A phenylalanine on a beta strand, in a surface otherwise rich in arginine and lysine, marks the binding site considered here on a bacterial RNA 2',3'-cyclic phosphodiesterase. The binder is a helical miniprotein of 68 residues. All structures and rankings described come from computation, not from measurement.

Target sequence: MRTFIAINLDPEIKKALSLLIEELDKGHKNIKWVRHEGMHLTFKFLGEIGREKVPEIENVLKMISKNYESFSMKFKGTGSFPSGMKNPRVLWVGIEEEETLTALQAQLEGELEKLGFPRERRKFHAHLTLGRVKSLFNIKETLSLLEKYRDRDFGEMNAKKISFIQSTLKPTGAEYSILSEFELK

Starting binder sequence: GLITFEQFKKEAEKDPKVADDLLEVFKLADEDDSGRLAEQQIAYMFEQFFGDDLKKYKAFRRVIKRIQ

Here is the predicted structure of the unmutated complex.
């Protein structure tokens, strides 16, 4: 089962991202924009796991949720990855660094490593994916538009839950099922 | 298990339509240039680049299965 650990977004944030996508999308079909249902902050992509792993992961998430207060997430700025104008693959909205978010992510990595999930060596960069580049056609115009929002405030929300999510890939896109959710303090 | 770049490249090149994309995924996931990654590290970068692309995901899974 294909799984990941994430924070789901409040409707107001999803609406703000959808409005930004409408501003950026000029109909060239060079970017595959993220669907409403795919909008979330991913902490850890677990990949394909057996069902026998689910209880162990849920025990970690339950313990993590008891250790951390709910916290504010602020969505600000835009960017691309890899950075630069030549060959971007991902367009994103930034999430401001926040002490609880950083600590929660770090502990989650350590606890999942004990279960056999290797640490991500790349520094955690909290972000929301807006779209994925399908072709470089017209990419300079897309990046110019994106740059206009590099300091834009897209709102904030209170993060209250950690979700354990299964994704199922279909020809029409991913379907998401919440396996479990864990309330922060 | 870790997957080496050489193992991954050998199997990815058997699917020419996606080989370059998969090799880019491995190289960017390998920030430390170790040439060795767990499947989950490669899968994370793949998800960043391709999200819900079923055809590319199936190709990626074939590569992993051939290594394992």
């Amino acid at each position: 089962m294909r799984t990941f650990i994430a924070i789901n977004l409040d409707p107001e944030i999803k609406k703000a991202l959808s409005l930004l996508i409408e501003e950026l999308d000029k109909g060239h079909k060079n970017i595959k924009w993220v669907r409403h249902e795919g909008m979330h902050l991913t902490f850890k992509f677990l990949g394909e796991i057996g069902r026998e792993k689910v209880p162990e992961i849920e025990n970690v998430l339950k313990m993590i949720s008891k250790n951390y207060e709910s916290f504010s997430m602020k969505f600000k700025g835009t960017g691309s990855f890899p950075s630069g104008m030549k060959n971007p693959r991902v367009l994103w909205v930034g999430i401001e660094e926040e002490e609880t978010l950083t600590a929660l992510q770090a502990q989650l990595e350590g606890e999942l490593e004990k279960l056999g999930f290797p640490r991500e060596r790349r520094k955690f960069h909290a972000h929301l994916t807006l779209g994925r580049v399908k072709s470089l056609f017209n990419i300079k115009e897309t990046l110019s538009l994106l740059e206009k929002y590099r300091d834009r405030d897209f709102g904030e929300m209170n993060a209250k839950k950690i979700s354990f999510i299964q994704s199922t890939l279909k020809p029409t896109g991913a379907e998401y099922s919440i396996l479990s959710e864990f309330e922060l303090k | 298990g870790l997957i080496t770049f050489e193992q991954f490249k050998k199997e990815a090149e058997k699917d020419p339509k996606v080989a370059d994309d998969l090799l880019e995924v491995f190289k960017l996931a390998d920030e430390d240039d170790s040439g060795r990654l767990a499947e989950q590290q490669i899968a994370y970068m793949f998800e960043q680049f391709f999200g819900d692309d079923l055809k590319k995901y199936k190709a990626f899974r074939r590569v992993i299965k051939r290594i394992q």

Each mutant is built on and compared with the working design, initially the starting binder, and replaces it only by ranking higher. Substituted residues always belong to the binder, and their contact partners to the target.

The first mutant combines Glu24 to Asp, Tyr44 to Phe and Gln48 to Leu. Glu24 forms a salt bridge with target Arg89, Tyr44 rests on Phe45, and Gln48 hydrogen bonds to His127 and, through its backbone, Arg132. The mutant ranks about the same. Asp24 keeps the bridge, Phe44 lies against target Glu120 and Arg122, and Leu48 exchanges the His127 bond for contact with Phe81 and Val90. Gains and losses may cancel.

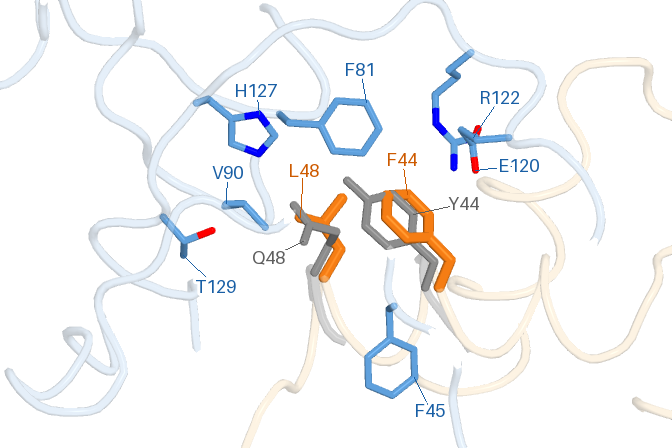
Gln48 to Leu and Tyr44 to Phe, with old side chains gray, new ones orange, and target residues including Phe45, Phe81 and His127 blue. The close-ups each come from a single predicted structure, whose polar contacts are dashed; only those that persist from model to model count as bonds in the text.

Asp21 to Glu lengthens another acid paired with target Arg89. The substitution is predicted to be harmless. The salt bridge persists, suggesting that either length can deliver the charge.

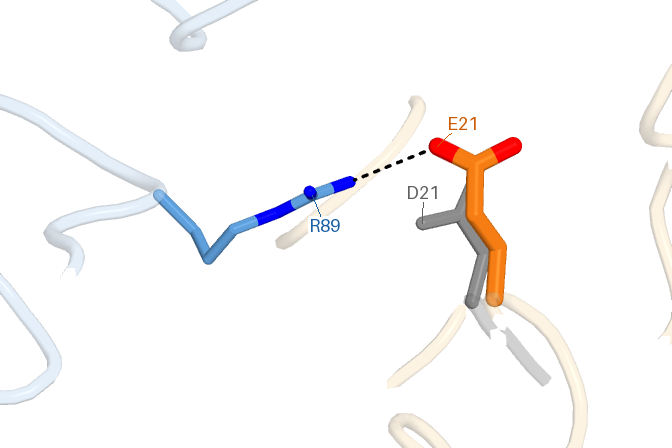
Asp21 to Glu beside target Arg89.

Gln40 to Tyr and Ala43 to Met alter helix 3, where Gln40 touches target Pro118 and Ala43 scarcely reaches Phe45. This mutant ranks better and becomes the working design. Tyr40 adds a hydrogen bond to target Arg121, Met43 settles on Phe45, and binder Tyr44 now bonds to Lys44 and the Pro118 backbone. Covering an aromatic ring with flexible methionine plausibly helps, although neither substitution is isolated.

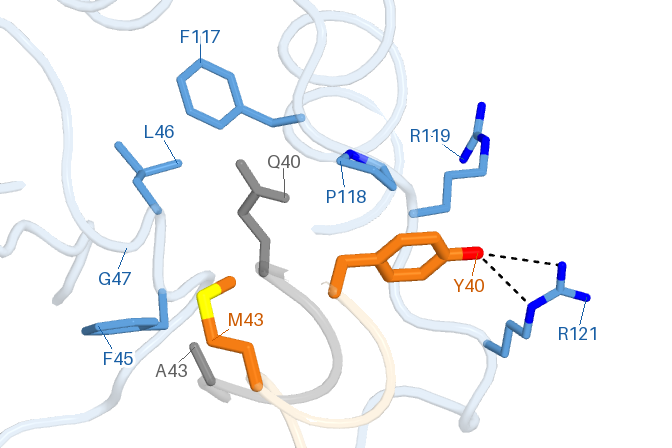
Gln40 to Tyr and Ala43 to Met near target Phe45, Pro118 and Arg121.

Tyr40 to Gln and Met43 to Ala reverse those changes at target Pro118, Arg121 and Phe45, while Phe49 to Leu replaces a ring touching Phe81, Pro82, Arg89 and Val90. The ranking hardly moves, so Tyr40, Met43 and Phe49 stay. In the mutant, positions 40 and 43 resume their original contacts, and Leu49 retains Phe81 and Arg89. Leucine apparently offsets the reversal.

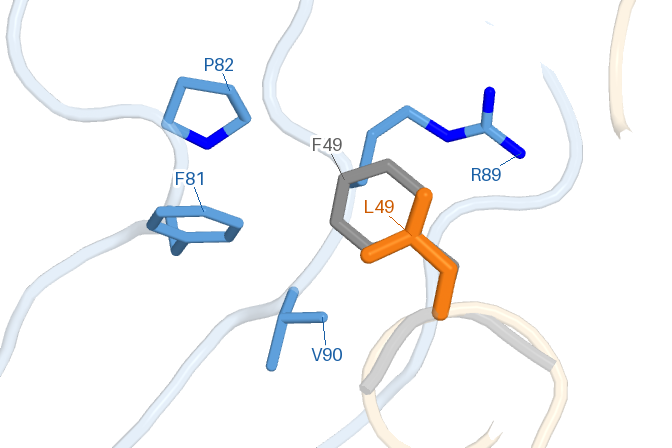
Phe49 to Leu among target Phe81, Pro82, Arg89 and Val90.

Glu31 to Gln, Glu47 to Phe and Asp52 to Glu change acids paired, respectively, with target Arg122, with Arg2, and with Lys32 and Arg132. The result ranks far lower. Gln31 still touches Arg122 and Phe47 lies on target Phe45, but neither can form a salt bridge, while Glu52 turns toward Arg2 and Tyr176. Lost charge pairing on this basic surface is a likely cause.

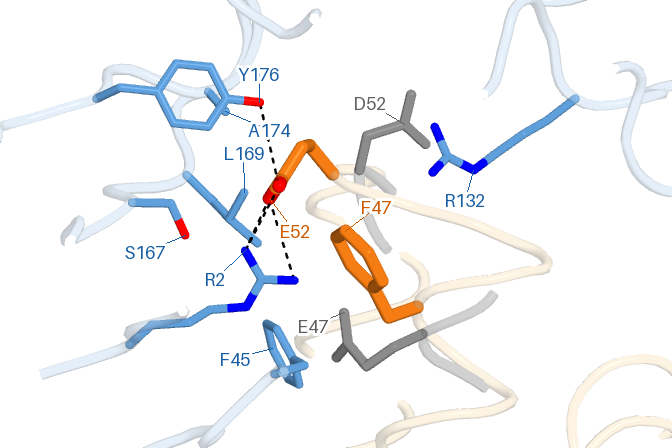
Asp52 to Glu and Glu47 to Phe near target Arg2, Phe45, Arg132 and Tyr176.

The next mutant carries Asp21 to Gln, Glu24 to Trp and Tyr44 to Leu. Both acids pair with target Arg89, and Tyr44 engages Lys44, Pro118 and Glu120. These substitutions are expected to reduce affinity sharply. Gln21 has no lasting partner, Trp24 only grazes Arg89, and Leu44 rests on Phe45 without hydrogen bonds. Stripping the acids from Arg89 may explain much of the decline.

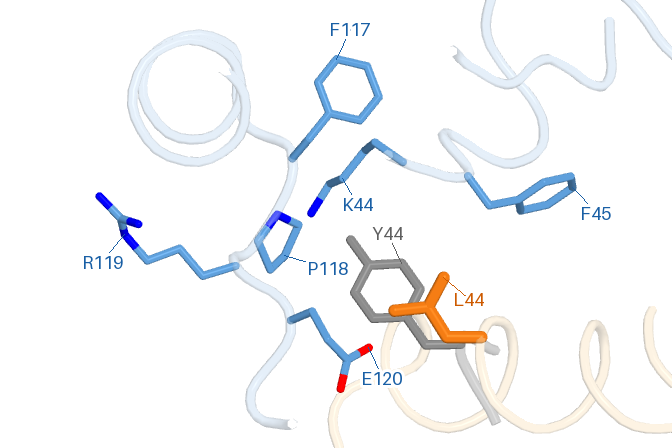
Tyr44 to Leu near target Lys44, Phe45, Pro118 and Glu120.

Tyr44 to Asp, Met45 to Gln and Phe49 to Tyr all fall in helix 3. Tyr44 lies against target Glu120, Met45 spans Phe81 and Arg122, and Phe49 also covers Phe81. The mutant ranks much worse. Asp44 pairs with Arg122 but approaches the like charge of Glu120, and both Gln45 and Tyr49 lose Phe81. Repulsion and an uncovered hydrophobic patch could both contribute.

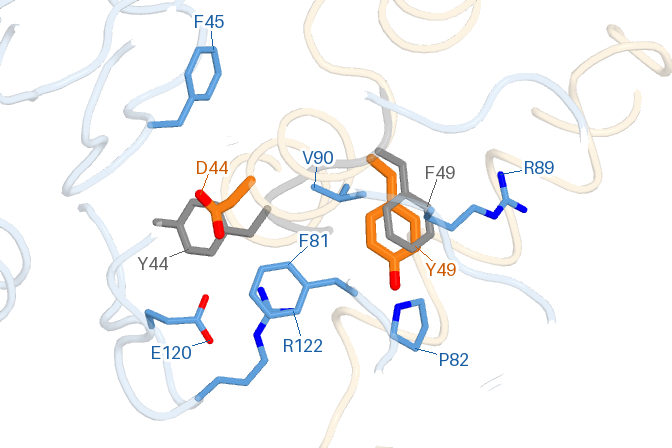
Phe49 to Tyr and Tyr44 to Asp near target Phe81, Arg89, Glu120 and Arg122.

Glu24 to His, Tyr44 to Phe and Leu54 to Phe involve the bridge to target Arg89, the bonds to Lys44 and Pro118, and a contact with Leu169, Lys170 and Pro171. The combination is predicted to be very harmful. The binder cannot be placed reliably on the target, so no new contacts are available to explain why.

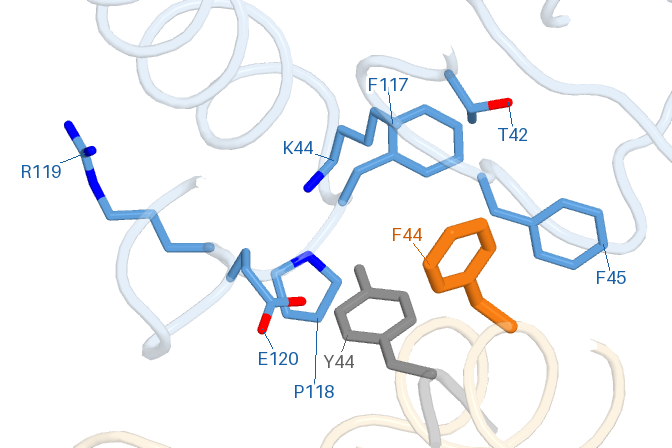
Tyr44 to Phe with target Lys44, Phe45, Pro118 and Glu120.

Glu47 to Asp shortens a side chain that pairs with target Arg2 and leans on Phe45. It ranks lower. Both contacts survive, although binder Tyr44 loses its hydrogen bonds. The local contacts offer little explanation, but aspartate's shorter reach and weaker helix preference may matter.

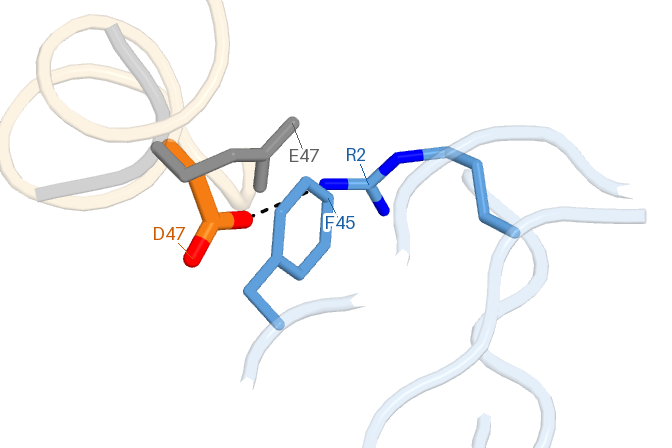
Glu47 to Asp beside target Arg2 and Phe45.

Met43 to Val changes another residue lying on target Phe45, and the mutant ranks far worse. Valine makes no stable contact, and binder Tyr44 again loses its bonds. Because earlier designs manage with alanine here, lost reach is probably only part of the cause; valine's beta branching may also disturb the helix.

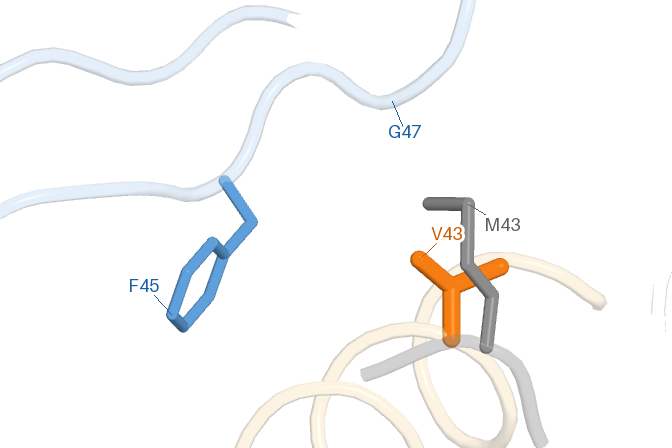
Met43 to Val beside target Phe45 and Gly47.

Phe49 to Leu now appears alone, replacing the ring against target Phe81, Pro82, Arg89 and Val90. It is expected to enhance affinity and enters the working design. Leucine keeps only Phe81 and Arg89, so added contact is not the explanation. A smaller nonpolar side chain may simply fit more comfortably.

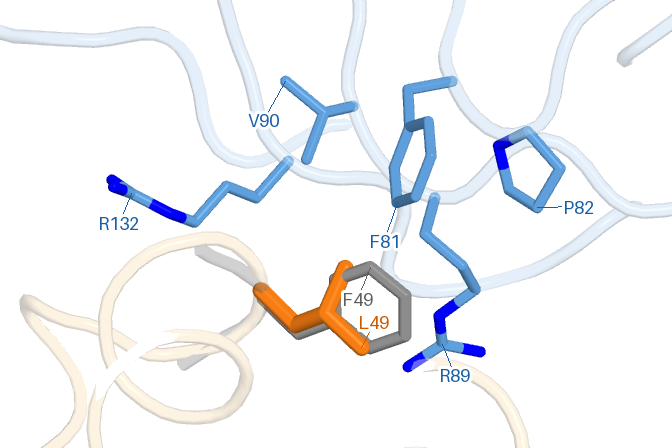
Phe49 to Leu with target Phe81, Pro82, Arg89, Val90 and Arg132.

Gln41 to Ile, Met43 to Ser and Leu54 to Ser replace residues that now touch target Arg121, Gly47 and the stretch from Leu169 to Pro171, respectively. Together they rank much lower. Ile41 merely brushes Arg119 and Glu120, Ser43 finds no regular partner, and Ser54 retains only Leu169. The small, polar serines probably leave too much surface uncovered.

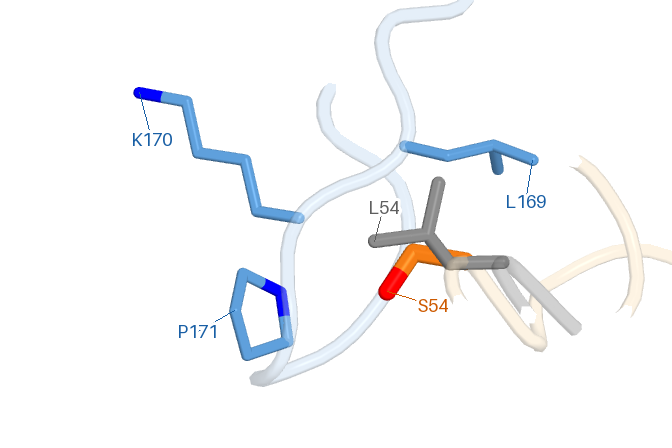
Leu54 to Ser beside target Leu169, Lys170 and Pro171.

Another mutant joins Glu31 to Arg, Glu47 to Thr and Asp53 to Leu. Glu31 touches target Arg122, Glu47 engages Arg2 and Phe45, and Asp53 skims Leu169. A large loss of affinity is predicted. Arg31 stays against Arg122 and Leu53 meets Lys32, while Thr47 keeps Phe45 but lacks the Arg2 bridge. Each substitution makes the binder less negative, which probably suits this site poorly.

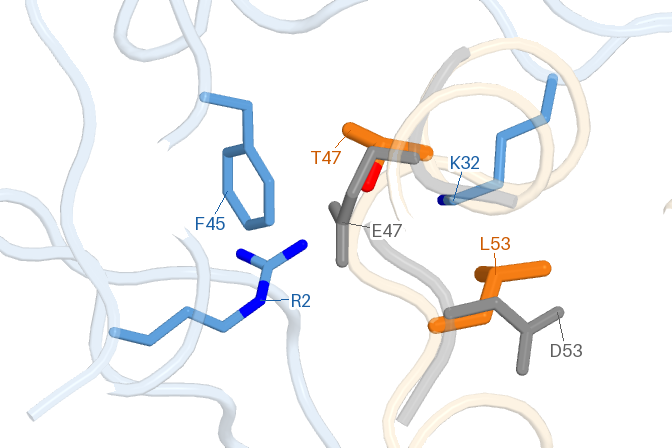
Glu47 to Thr and Asp53 to Leu near target Arg2, Lys32 and Phe45.

Glu24 to Lys and Asp53 to Tyr alter a partner of target Arg89 and a loop residue at the fringe of Leu169. This pair ranks worse. Tyr53 reaches target Lys32, while Lys24 sets a positive charge beside Arg89. Repulsion in place of a salt bridge is a plausible reason, though it is not tested separately.

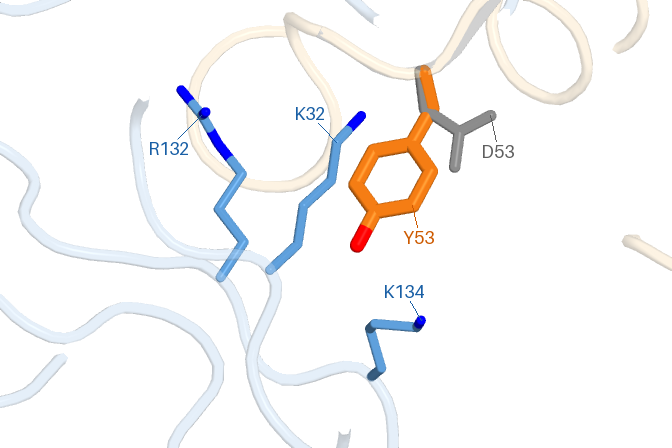
Asp53 to Tyr near target Lys32, Arg132 and Lys134.

Met45 to Leu accompanies Tyr57 to His. Met45 contacts target Phe81 and Arg122, and Tyr57 lies on Arg2 and Leu169 while hydrogen bonding to Glu48. The substitutions are predicted to be strongly harmful. Leu45 keeps only Phe81, and His57 keeps Arg2 and Leu169 but loses Glu48. Either replacement may be too short to span its site.

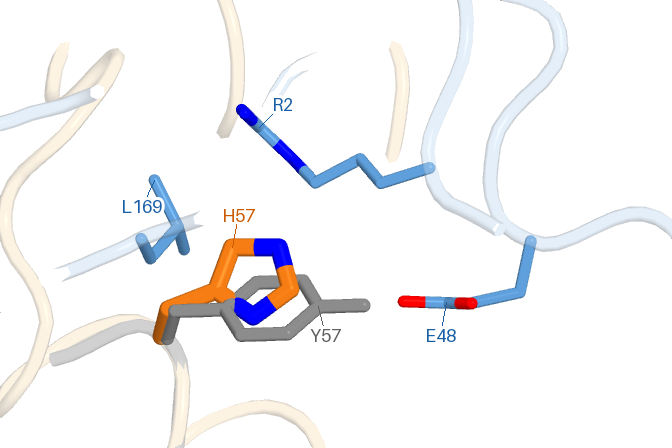
Tyr57 to His among target Arg2, Glu48 and Leu169.

Tyr40 to Gln, Tyr44 to Ser and Gln48 to Val come next. Tyr40 rests on target Pro118, Tyr44 bonds to Lys44 and Pro118, and Gln48 bonds to Arg122 and Arg132. The mutant ranks level with the working design and is not kept. Gln40 hydrogen bonds to the target Phe45 backbone and Ser44 to Glu120, while Val48 loses Arg122. Binder Asp30 and Ser34 also engage Arg121, so new polar contacts may balance those lost.

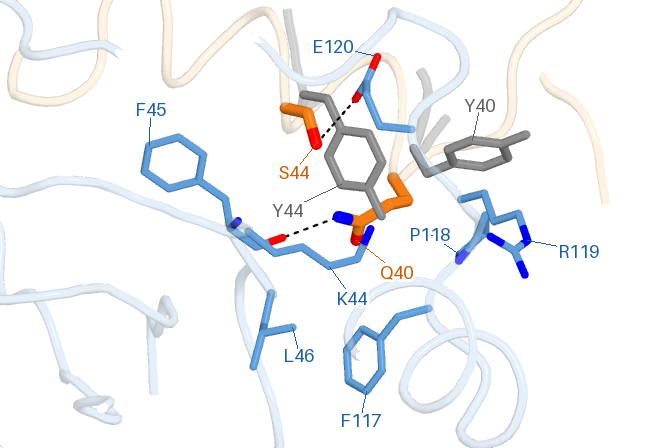
Tyr44 to Ser and Tyr40 to Gln near target Lys44, Phe45, Pro118 and Glu120.

Asp21 to Met and Leu49 to Gly change an acid paired with target Arg89 and a side chain lying on Phe81 and Arg89. The mutant ranks far lower. Met21 holds no steady contact, and Gly49 hardly reaches Val90 and Arg132. The missing bridge, lost packing and glycine's flexibility within a helix could all contribute.

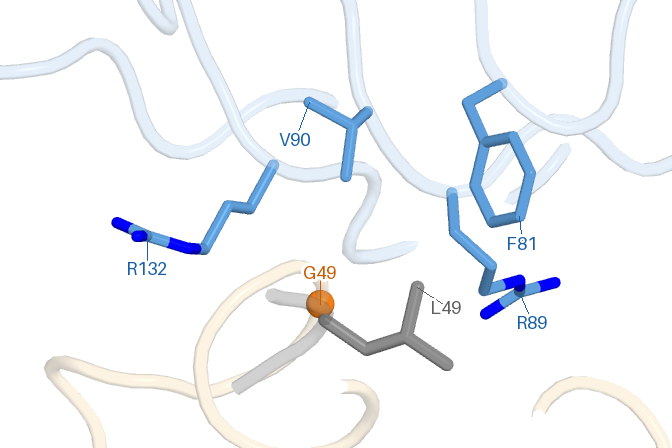
Leu49 to Gly with target Phe81, Arg89, Val90 and Arg132.

Glu31 to Val is combined with Tyr40 to Gln and Tyr44 to Ser. Glu31 touches target Arg122, both tyrosines contact Pro118, and Tyr44 also meets Lys44 and Glu120. This mutant ranks higher and becomes the working design. Val31 lies against Arg121 and Arg122, Gln40 bonds to the Phe45 backbone, Ser44 bonds to Glu120, and binder Asp30, Ser34 and Arg36 engage target Arg121. The earlier mutant with Gln40 and Ser44 only ties, so the advantage probably comes from adding Val31, keeping Gln48, or both.

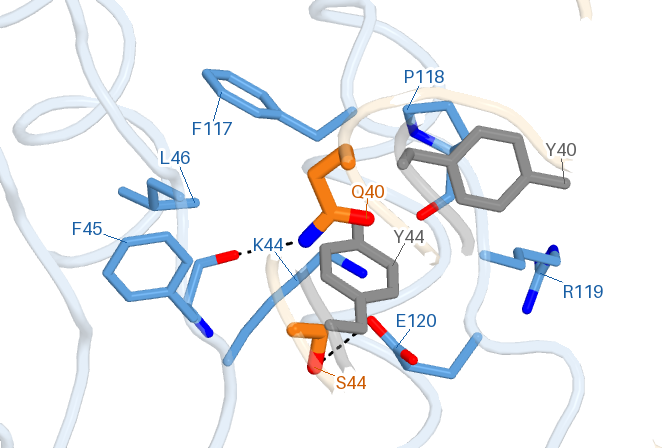
Tyr44 to Ser and Tyr40 to Gln beside target Phe45, Pro118 and Glu120.

This working design is the best overall and ranks far better than the start, with a confidently predicted interface. Its net substitutions are Glu31 to Val, Ala43 to Met, Tyr44 to Ser and Phe49 to Leu, since position 40 returns to glutamine.

Final binder sequence: GLITFEQFKKEAEKDPKVADDLLEVFKLADVDDSGRLAEQQIMSMFEQLFGDDLKKYKAFRRVIKRIQ

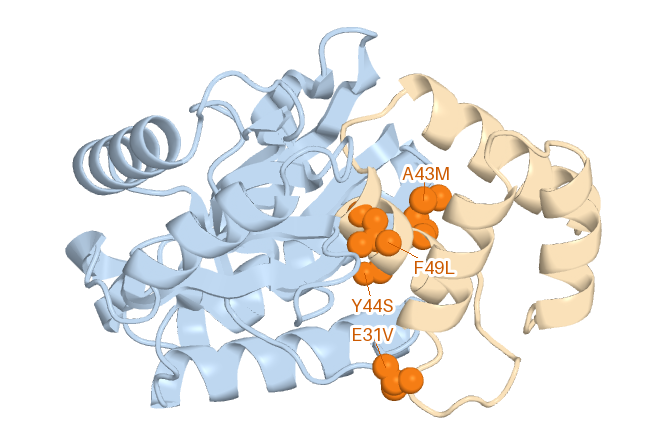
The whole final complex, with the target pale blue, the binder pale orange, and side chains that differ from the start as orange spheres.

For this target, the predictions favor a binder that covers Phe45 and Phe81 with flexible nonpolar side chains and meets the surrounding arginines with acids. On the binder, Met43 covers target Phe45, while Leu28, Met45 and Leu49 cover Phe81. Binder Asp21 and Glu24 pair with target Arg89, where either acid seems acceptable, and Asp30 pairs with Arg121. Single substitutions give the firmest preferences: methionine over valine at 43, glutamate over aspartate at 47, facing target Arg2, and leucine over phenylalanine at 49.

Evidence from combined substitutions is less direct. It favors neutral hydrogen bonding residues at binder positions 40, 44 and 48, valine at 31 against target Arg121 and Arg122, leucine at 54 against Leu169 through Pro171, and tyrosine at 57 reaching Glu48. The predictions argue against removing or reversing the charges that face target Arg89 and Arg2, placing an acid beside Glu120, and replacing the binder's hydrophobic contacts with glycine or polar side chains.